# Designing a helical minibinder against a fungal ribonuclease H

The target is ribonuclease H from Tilletia laevis, possibly just one domain of it. Enzymes of this family cut the RNA strand of RNA-DNA hybrids.

Target sequence: MKAEVGESKEEAIETHRTALLDSFEDTVHVYTDGSGIDGRYGAATYAANGYLVEGGYDGVKIPLGTKSTVYRAETTALHYTLATMPAEQKAHVWSDSQALLHAINSGPASDYMVRAIQDRWEELGDKVRISWIPGHMGVIGNEAVDEEAKEAARMPCDEELQEAASLKLAAARSM

Starting binder, 80 residues: QDVFELEDEFAQHFQALAERLLNGDDDDELKEELEEKLEEIAEEAEEILEDEDSDSESRGIARMILIEYRGIMVLAERKR

This is the structural model for those sequences.
Amino acid sequence: MKAEVGESKEEAIETHRTALLDSFEDTVHVYTDGSGIDGRYGAATYAANGYLVEGGYDGVKIPLGTKSTVYRAETTALHYTLATMPAEQKAHVWSDSQALLHAINSGPASDYMVRAIQDRWEELGDKVRISWIPGHMGVIGNEAVDEEAKEAARMPCDEELQEAASLKLAAARSM
Amino acid sequence: QDVFELEDEFAQHFQALAERLLNGDDDDELKEELEEKLEEIAEEAEEILEDEDSDSESRGIARMILIEYRGIMVLAERKR
């Protein structure tokens, strides 16, 4: 299995339109993205057609704090999507990261998270497709998830929330 | 209503709203009017999917409309 990376932006946009028109009723379309804003990073997913990726929700915002990159955030979003995908779910997963999709296509990756994507996708099988779409070219599902990833980047990450709670507890205990 | 006419109507209003959202247009009243038109069209698409007699081509078009409608409404909320 190979992720579909069109030779041109126009080809990728046409592939996306055709996939929406031709998809089966039970195919979920999931957009994934990672973003950086003001030195902070976030990942997001968005399931577009009312099918939920997991747990009865349309998608997720994953704040990553400052110790990440845009590439890592995009990788996190795609990994989360596949890791939480029900085994029987037909899905088409969209990413604007050519670098990530080329890494996925380049044989067994040395990067742990890219390897986890490859292994999980092999488990899911060909009922899950992964395709590239160009960023910032008006593919609305991608533009929507980009905004969700920017919002995730502004949110406190789990480590920051846990540290804040510990400091709050310590302050409450002091006289 | 003919599903191809519904698709054409959707495409017109969708393109108009998308251009304004992506270019940072500040005409909030026009964007709200476009959103209302798209909502009406999305409701018709939902009716097509609820109708057991709709053929597969009509269902495909209706699903595409709903997918794109949900996406543009997420984008519109973030751009407000």

The site combines exposed hydrophobic residues (target Leu20, Leu21, Tyr46 and Ile140) with acidic ones (Glu25, Glu143, Glu147 and Glu148). The binder lays its third helix across them, with support from its first. All structures and binding outcomes here are computed predictions, not measurements.

Each mutant carries one swap and is compared with the working design, the best one up to that point.

## The Leu20 and Ile140 patches

The first swap is Met64 to Tyr, in the binder's third helix, where methionine rests on target Leu20 and Leu21. The modelled interaction gets stronger, and Tyr64 joins the working design. Tyrosine touches the same leucines, so the gain probably comes from a broad, rigid ring covering them better than a flexible chain does.

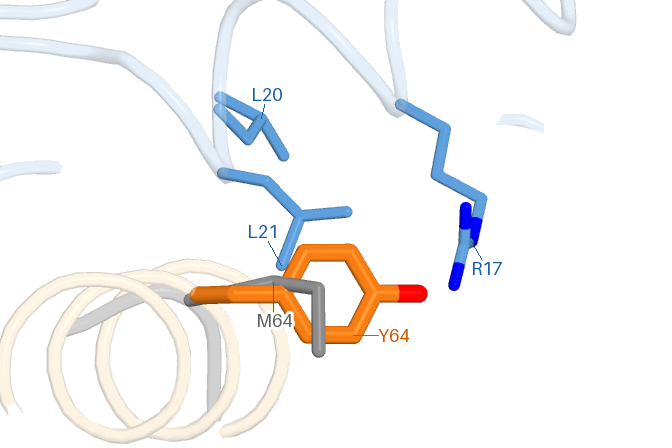
Met64 to Tyr beside target Arg17, Leu20 and Leu21, with the old side chain gray, the new one orange and target residues blue. Throughout, dashed lines are the polar contacts of just the one model drawn; the text follows the consensus of the predictions, so the two can differ.

Binder Ala18, in the first helix, only grazes target Ile140. Swapping it to Asp is predicted to be harmful. The new carboxylate sits near target Glu143, and binder Leu22 loses its contact with that glutamate. Repulsion between the acids is the likely cause.

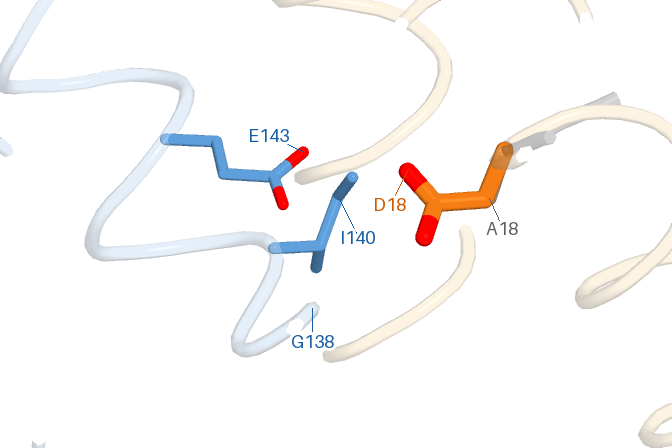
Ala18 to Asp, with target Gly138, Ile140 and Glu143.

Next, binder Tyr64, lying on target Leu20 and Leu21, goes to Leu. This mutant scores below the working design. Leucine reaches both leucines and Arg17 too, which suggests that hydrophobic contact alone cannot replace the ring's flat face.

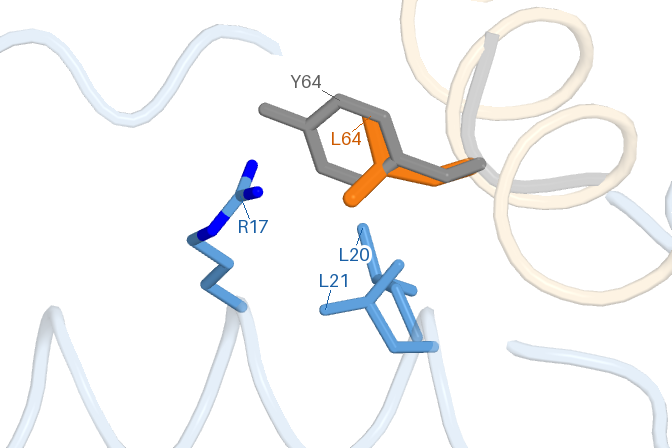
Tyr64 to Leu, with target Arg17, Leu20 and Leu21.

Ile72 to Tyr changes a third-helix residue that sits against target Ile140. The mutant underperforms in silico. Tyrosine only brushes Ile140, although binder Ile67 gains contact with target His29, and binder Leu75 with Glu147. The ring seems to fit this spot less snugly than isoleucine.

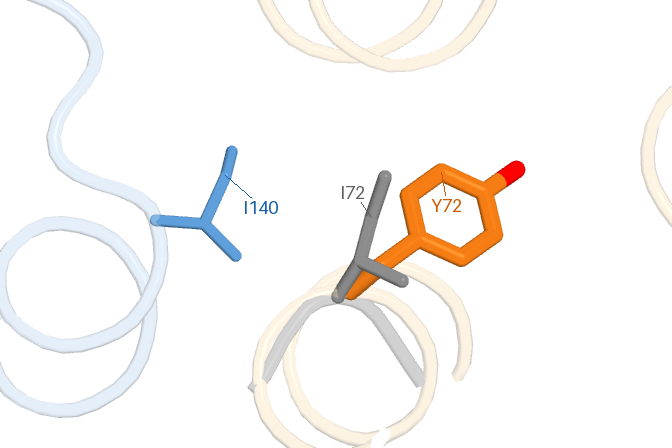
Ile72 to Tyr, with target Ile140.

## Along the third helix

Binder Leu66 makes glancing contact with target Tyr51. With Leu66 to Arg, the modelled interaction gets weaker. Arginine skims target Asn49 instead and forms no salt bridge, while binder Ile67 picks up His29. These small shifts do not clearly explain the loss.

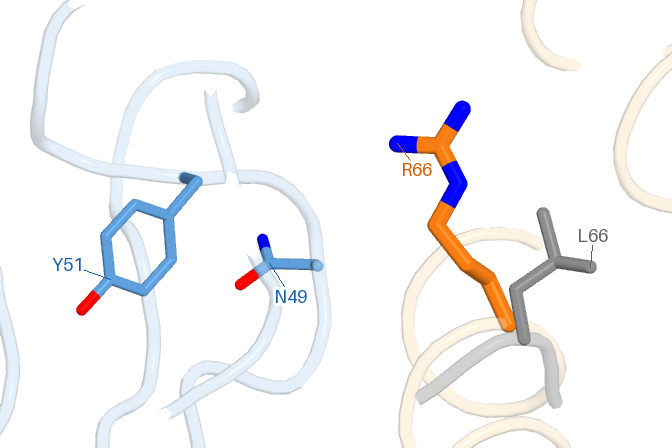
Leu66 to Arg, with target Asn49 and Tyr51.

Leu75 to Asp replaces a binder side chain that leans on target Glu143. It is predicted to be very harmful, and no reliable binding pose emerges. Aspartate would put negative charge near Glu143 and Glu147 while removing hydrophobic surface, and either could be responsible.

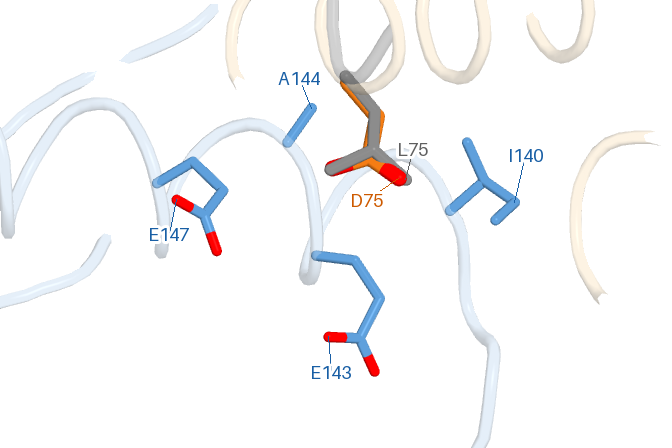
Leu75 to Asp, laid onto the earlier design's pose, with target Ile140, Glu143, Ala144 and Glu147.

Tyr64 to His puts a different ring where the binder covers target Leu20 and Leu21. The mutant scores below the working design. Histidine keeps both contacts and binder Ile67 gains His29, but the salt bridge from binder Glu7 to target Arg17 disappears. A smaller, more polar ring is probably a poorer cover for the leucines.

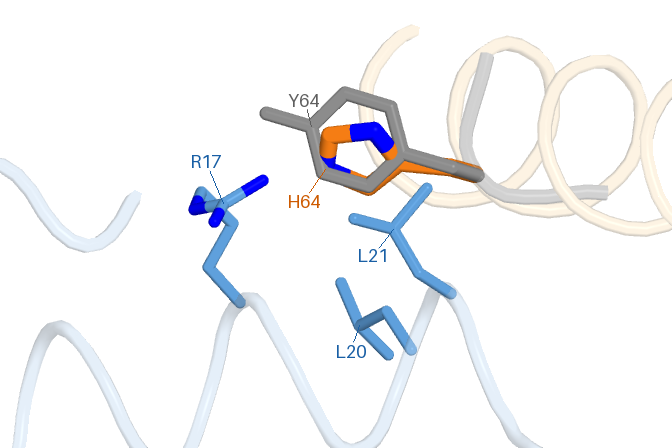
Tyr64 to His, with target Arg17, Leu20 and Leu21.

Binder Leu75, the neighbor of target Glu143, now goes to Asn. The modelled interaction gets much weaker, again without a dependable pose. Since asparagine is neutral, charge alone cannot account for both results here. More likely the position needs leucine's nonpolar bulk, and both Asp and Asn are also poorer helix formers.

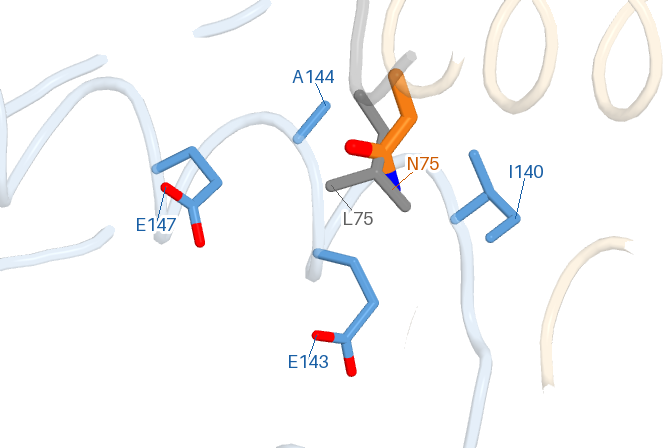
Leu75 to Asn, with target Ile140, Glu143, Ala144 and Glu147.

Binder Ile67 contacts target Leu20 in the working design. Swapping it to Met is predicted to be harmless but no real improvement, so isoleucine stays. Methionine touches Leu20, His29, Ala48 and Asn49, just as isoleucine does in the starting design. Either hydrophobic chain appears to fill the space adequately.

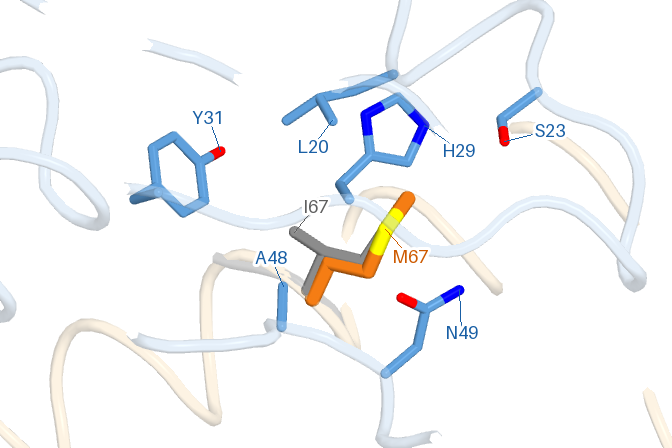
Ile67 to Met, with target Leu20, Ser23, His29, Tyr31, Ala48 and Asn49.

Glu68 to Lys reverses the charge of a binder residue that lies against target Leu20. This mutant underperforms in silico. Lysine leaves Leu20 and only grazes Ile140, and binder Glu7 loses its salt bridge to target Arg17. The site has many acids, but this corner holds an arginine and may not welcome more positive charge.

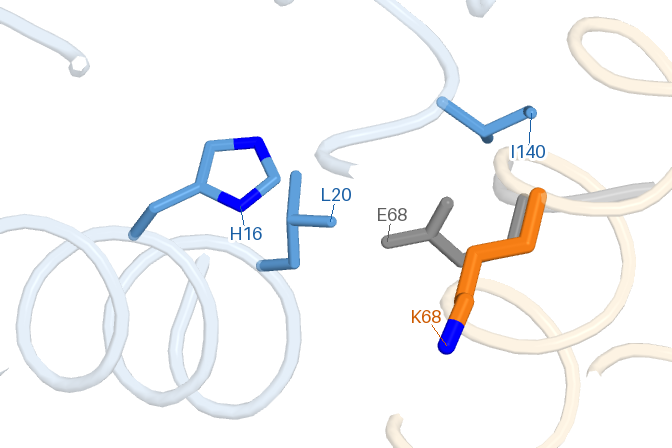
Glu68 to Lys, with target His16, Leu20 and Ile140.

Back at target Ile140, its packing partner, binder Ile72, goes to Trp. The result scores far below the working design. Tryptophan hardly touches Ile140, binder Leu75 comes into contact with it, and binder Leu22 loses Glu143. Together with the tyrosine result, this suggests that large rings fit badly here, with the larger one disturbing more.

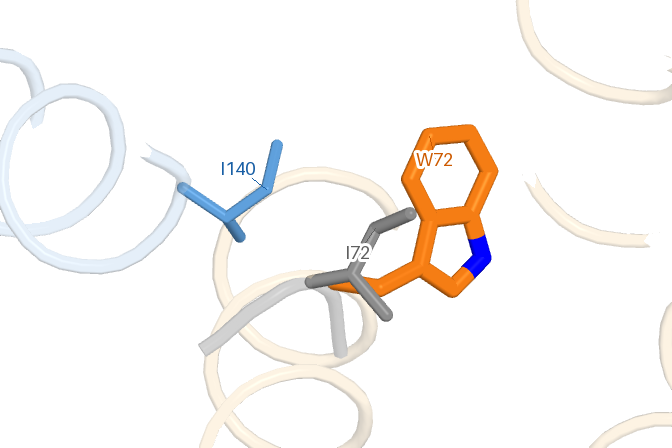
Ile72 to Trp, with target Ile140.

Binder Ala62 has no consistent contact with the target. Ala62 to Glu is predicted to be very harmful, leaving no trustworthy pose. Interface contacts do not explain this. One possibility is that the larger, charged side chain upsets the packing of the binder's own helices.

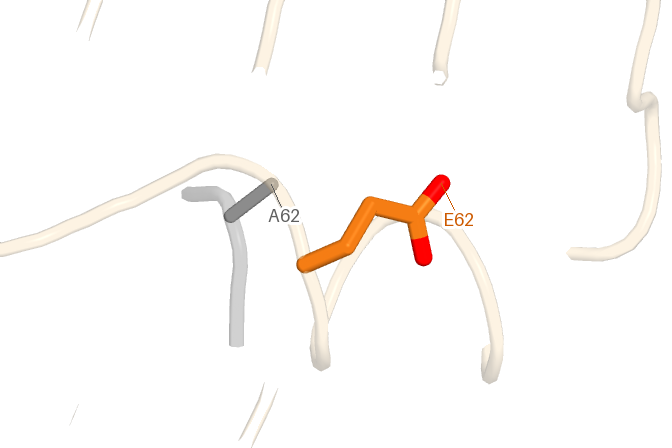
Ala62 to Glu, laid onto the earlier design's pose, with no target residue close enough to draw.

## Around Tyr46 and the Glu143 to Glu148 stretch

Leu22 to Val shortens a first-helix residue of the binder that rests on target Glu143. The modelled interaction gets weaker. Valine makes no lasting target contact, presumably because it cannot reach as far.

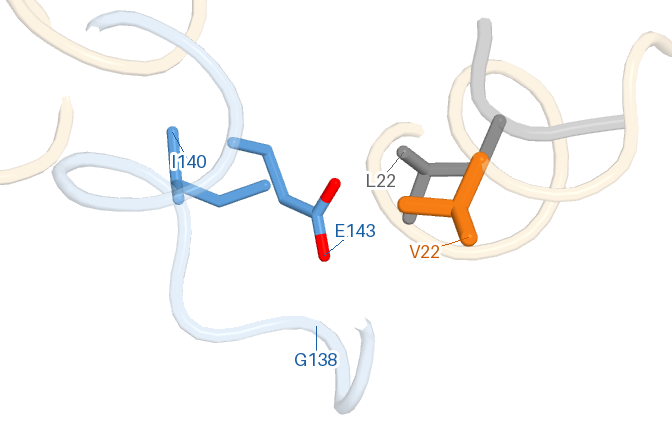
Leu22 to Val, with target Gly138, Ile140 and Glu143.

Near the binder's C-terminus, Lys79 forms a salt bridge with target Glu147. The Lys79 to Gln mutant underperforms in silico. Glutamine keeps only a faint contact with Glu147, so the charge pair appears to matter even at the end of the helix.

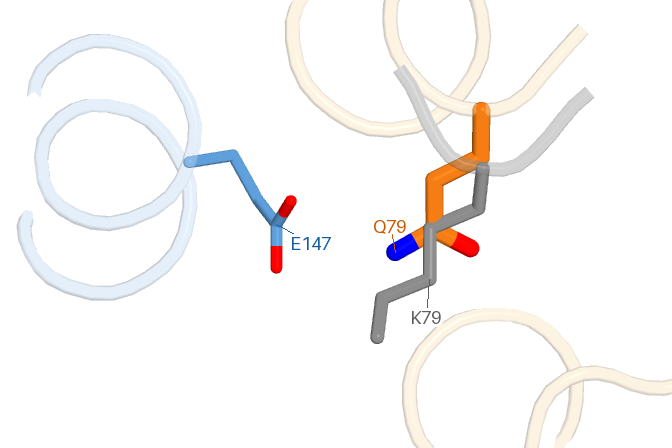
Lys79 to Gln, with target Glu147.

Binder Val74 sits on target Tyr46 and Ala144, and the next swap makes it Phe. This is predicted to be helpful, and Phe74 joins Tyr64 in the working design. The ring keeps both contacts and extends to Glu148. Elsewhere, binder Arg63 gains target Phe24, while binder Arg78 loses contact with Glu147 but is no longer close to the like charge of target Lys61. The ring probably fills space that valine leaves open, though those shifts may contribute.

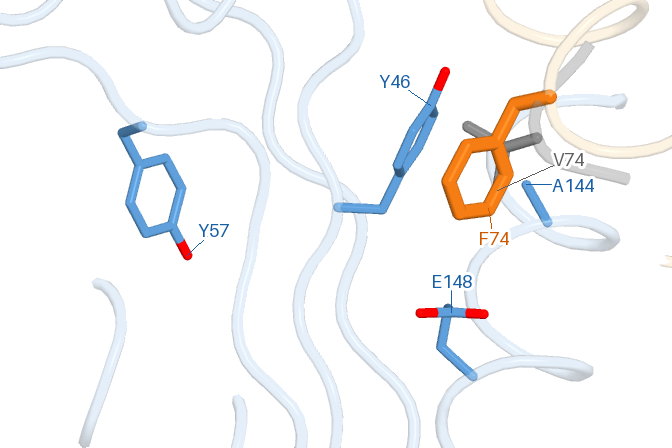
Val74 to Phe, with target Tyr46, Tyr57, Ala144 and Glu148.

One helical turn earlier, binder Gly71 lightly touches target Tyr46, Ala48 and Ile140. With Gly71 to Ile, the modelled interaction gets much weaker. Isoleucine presses on those residues plus Tyr31 and Gly141, and binder Ala18 gains Ile140, but binder Leu75 loses Glu143. Glycine likely lets the helix lie close, whereas a branched side chain wedges it out of position despite the added contacts.

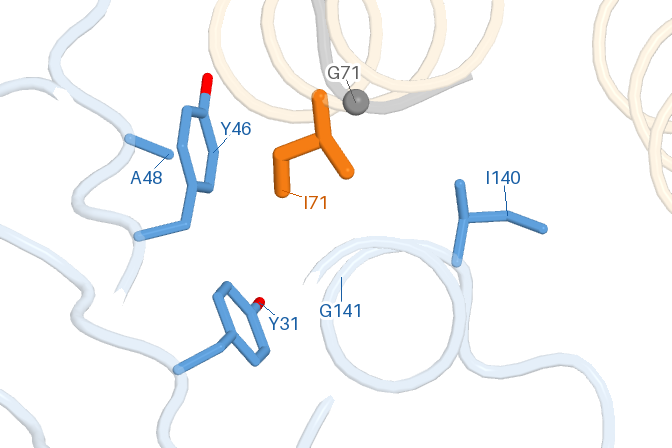
Gly71 to Ile, with target Tyr31, Tyr46, Ala48, Ile140 and Gly141.

Leu22 to Ser puts a small polar residue where the binder's first helix meets target Glu143. The mutant scores below the working design. Like valine, serine holds no stable target contact, which again points to leucine's reach as the useful feature.

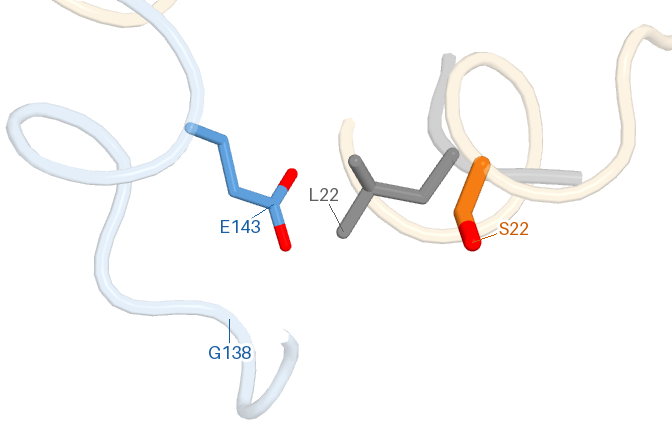
Leu22 to Ser, with target Gly138 and Glu143.

## What this surface wants

The best design overall carries Met64 to Tyr and Val74 to Phe. It scores far above the start in silico, and its interface is predicted with confidence.

Final sequence: QDVFELEDEFAQHFQALAERLLNGDDDDELKEELEEKLEEIAEEAEEILEDEDSDSESRGIARYILIEYRGIMFLAERKR

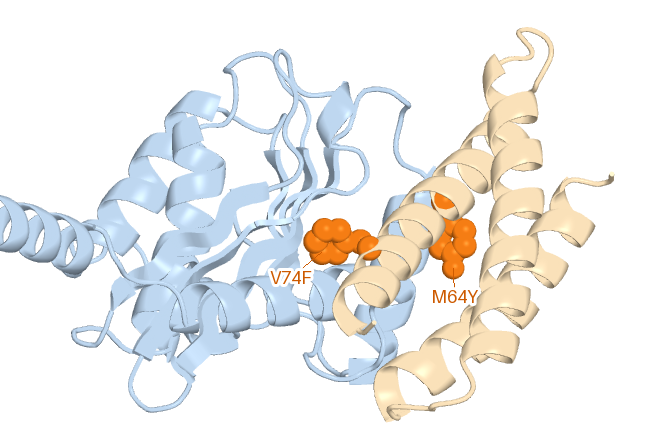
The final complex, with the target pale blue, the binder pale orange and the side chains that differ from the start as orange spheres.

The predictions favor large aromatic side chains at two binder positions: Tyr64 over target Arg17, Leu20 and Leu21, and Phe74 over Tyr46, Ala144 and Glu148. Between them, they favor tiny Gly71 and aliphatic residues, with Ile or Met at 67 against target Leu20 and Ile72 against Ile140. Binder Leu22 and Leu75 both rest on target Glu143 and appear to need their nonpolar length.

Charges are best matched locally. Binder Lys79 pairs with target Glu147, and Glu68 is preferred to lysine near Leu20. The final model also pairs binder Glu7 with target Arg17, Arg59 and Arg63 with Glu25, and Arg78 with Glu148. Binder Phe14 rests on target Ile140, and binder Arg70 hydrogen bonds to Tyr46 and Tyr51. None of these additional binder positions is tested by a swap.

In the binder, the predictions argue most strongly against short polar residues at 75, branched bulk at 71, tryptophan at 72 and glutamate at 62. They also disfavor aspartate at 18, shorter side chains at 22, arginine at 66 and tyrosine at 72. Extra bulk is favored only where this surface seems to have room for it.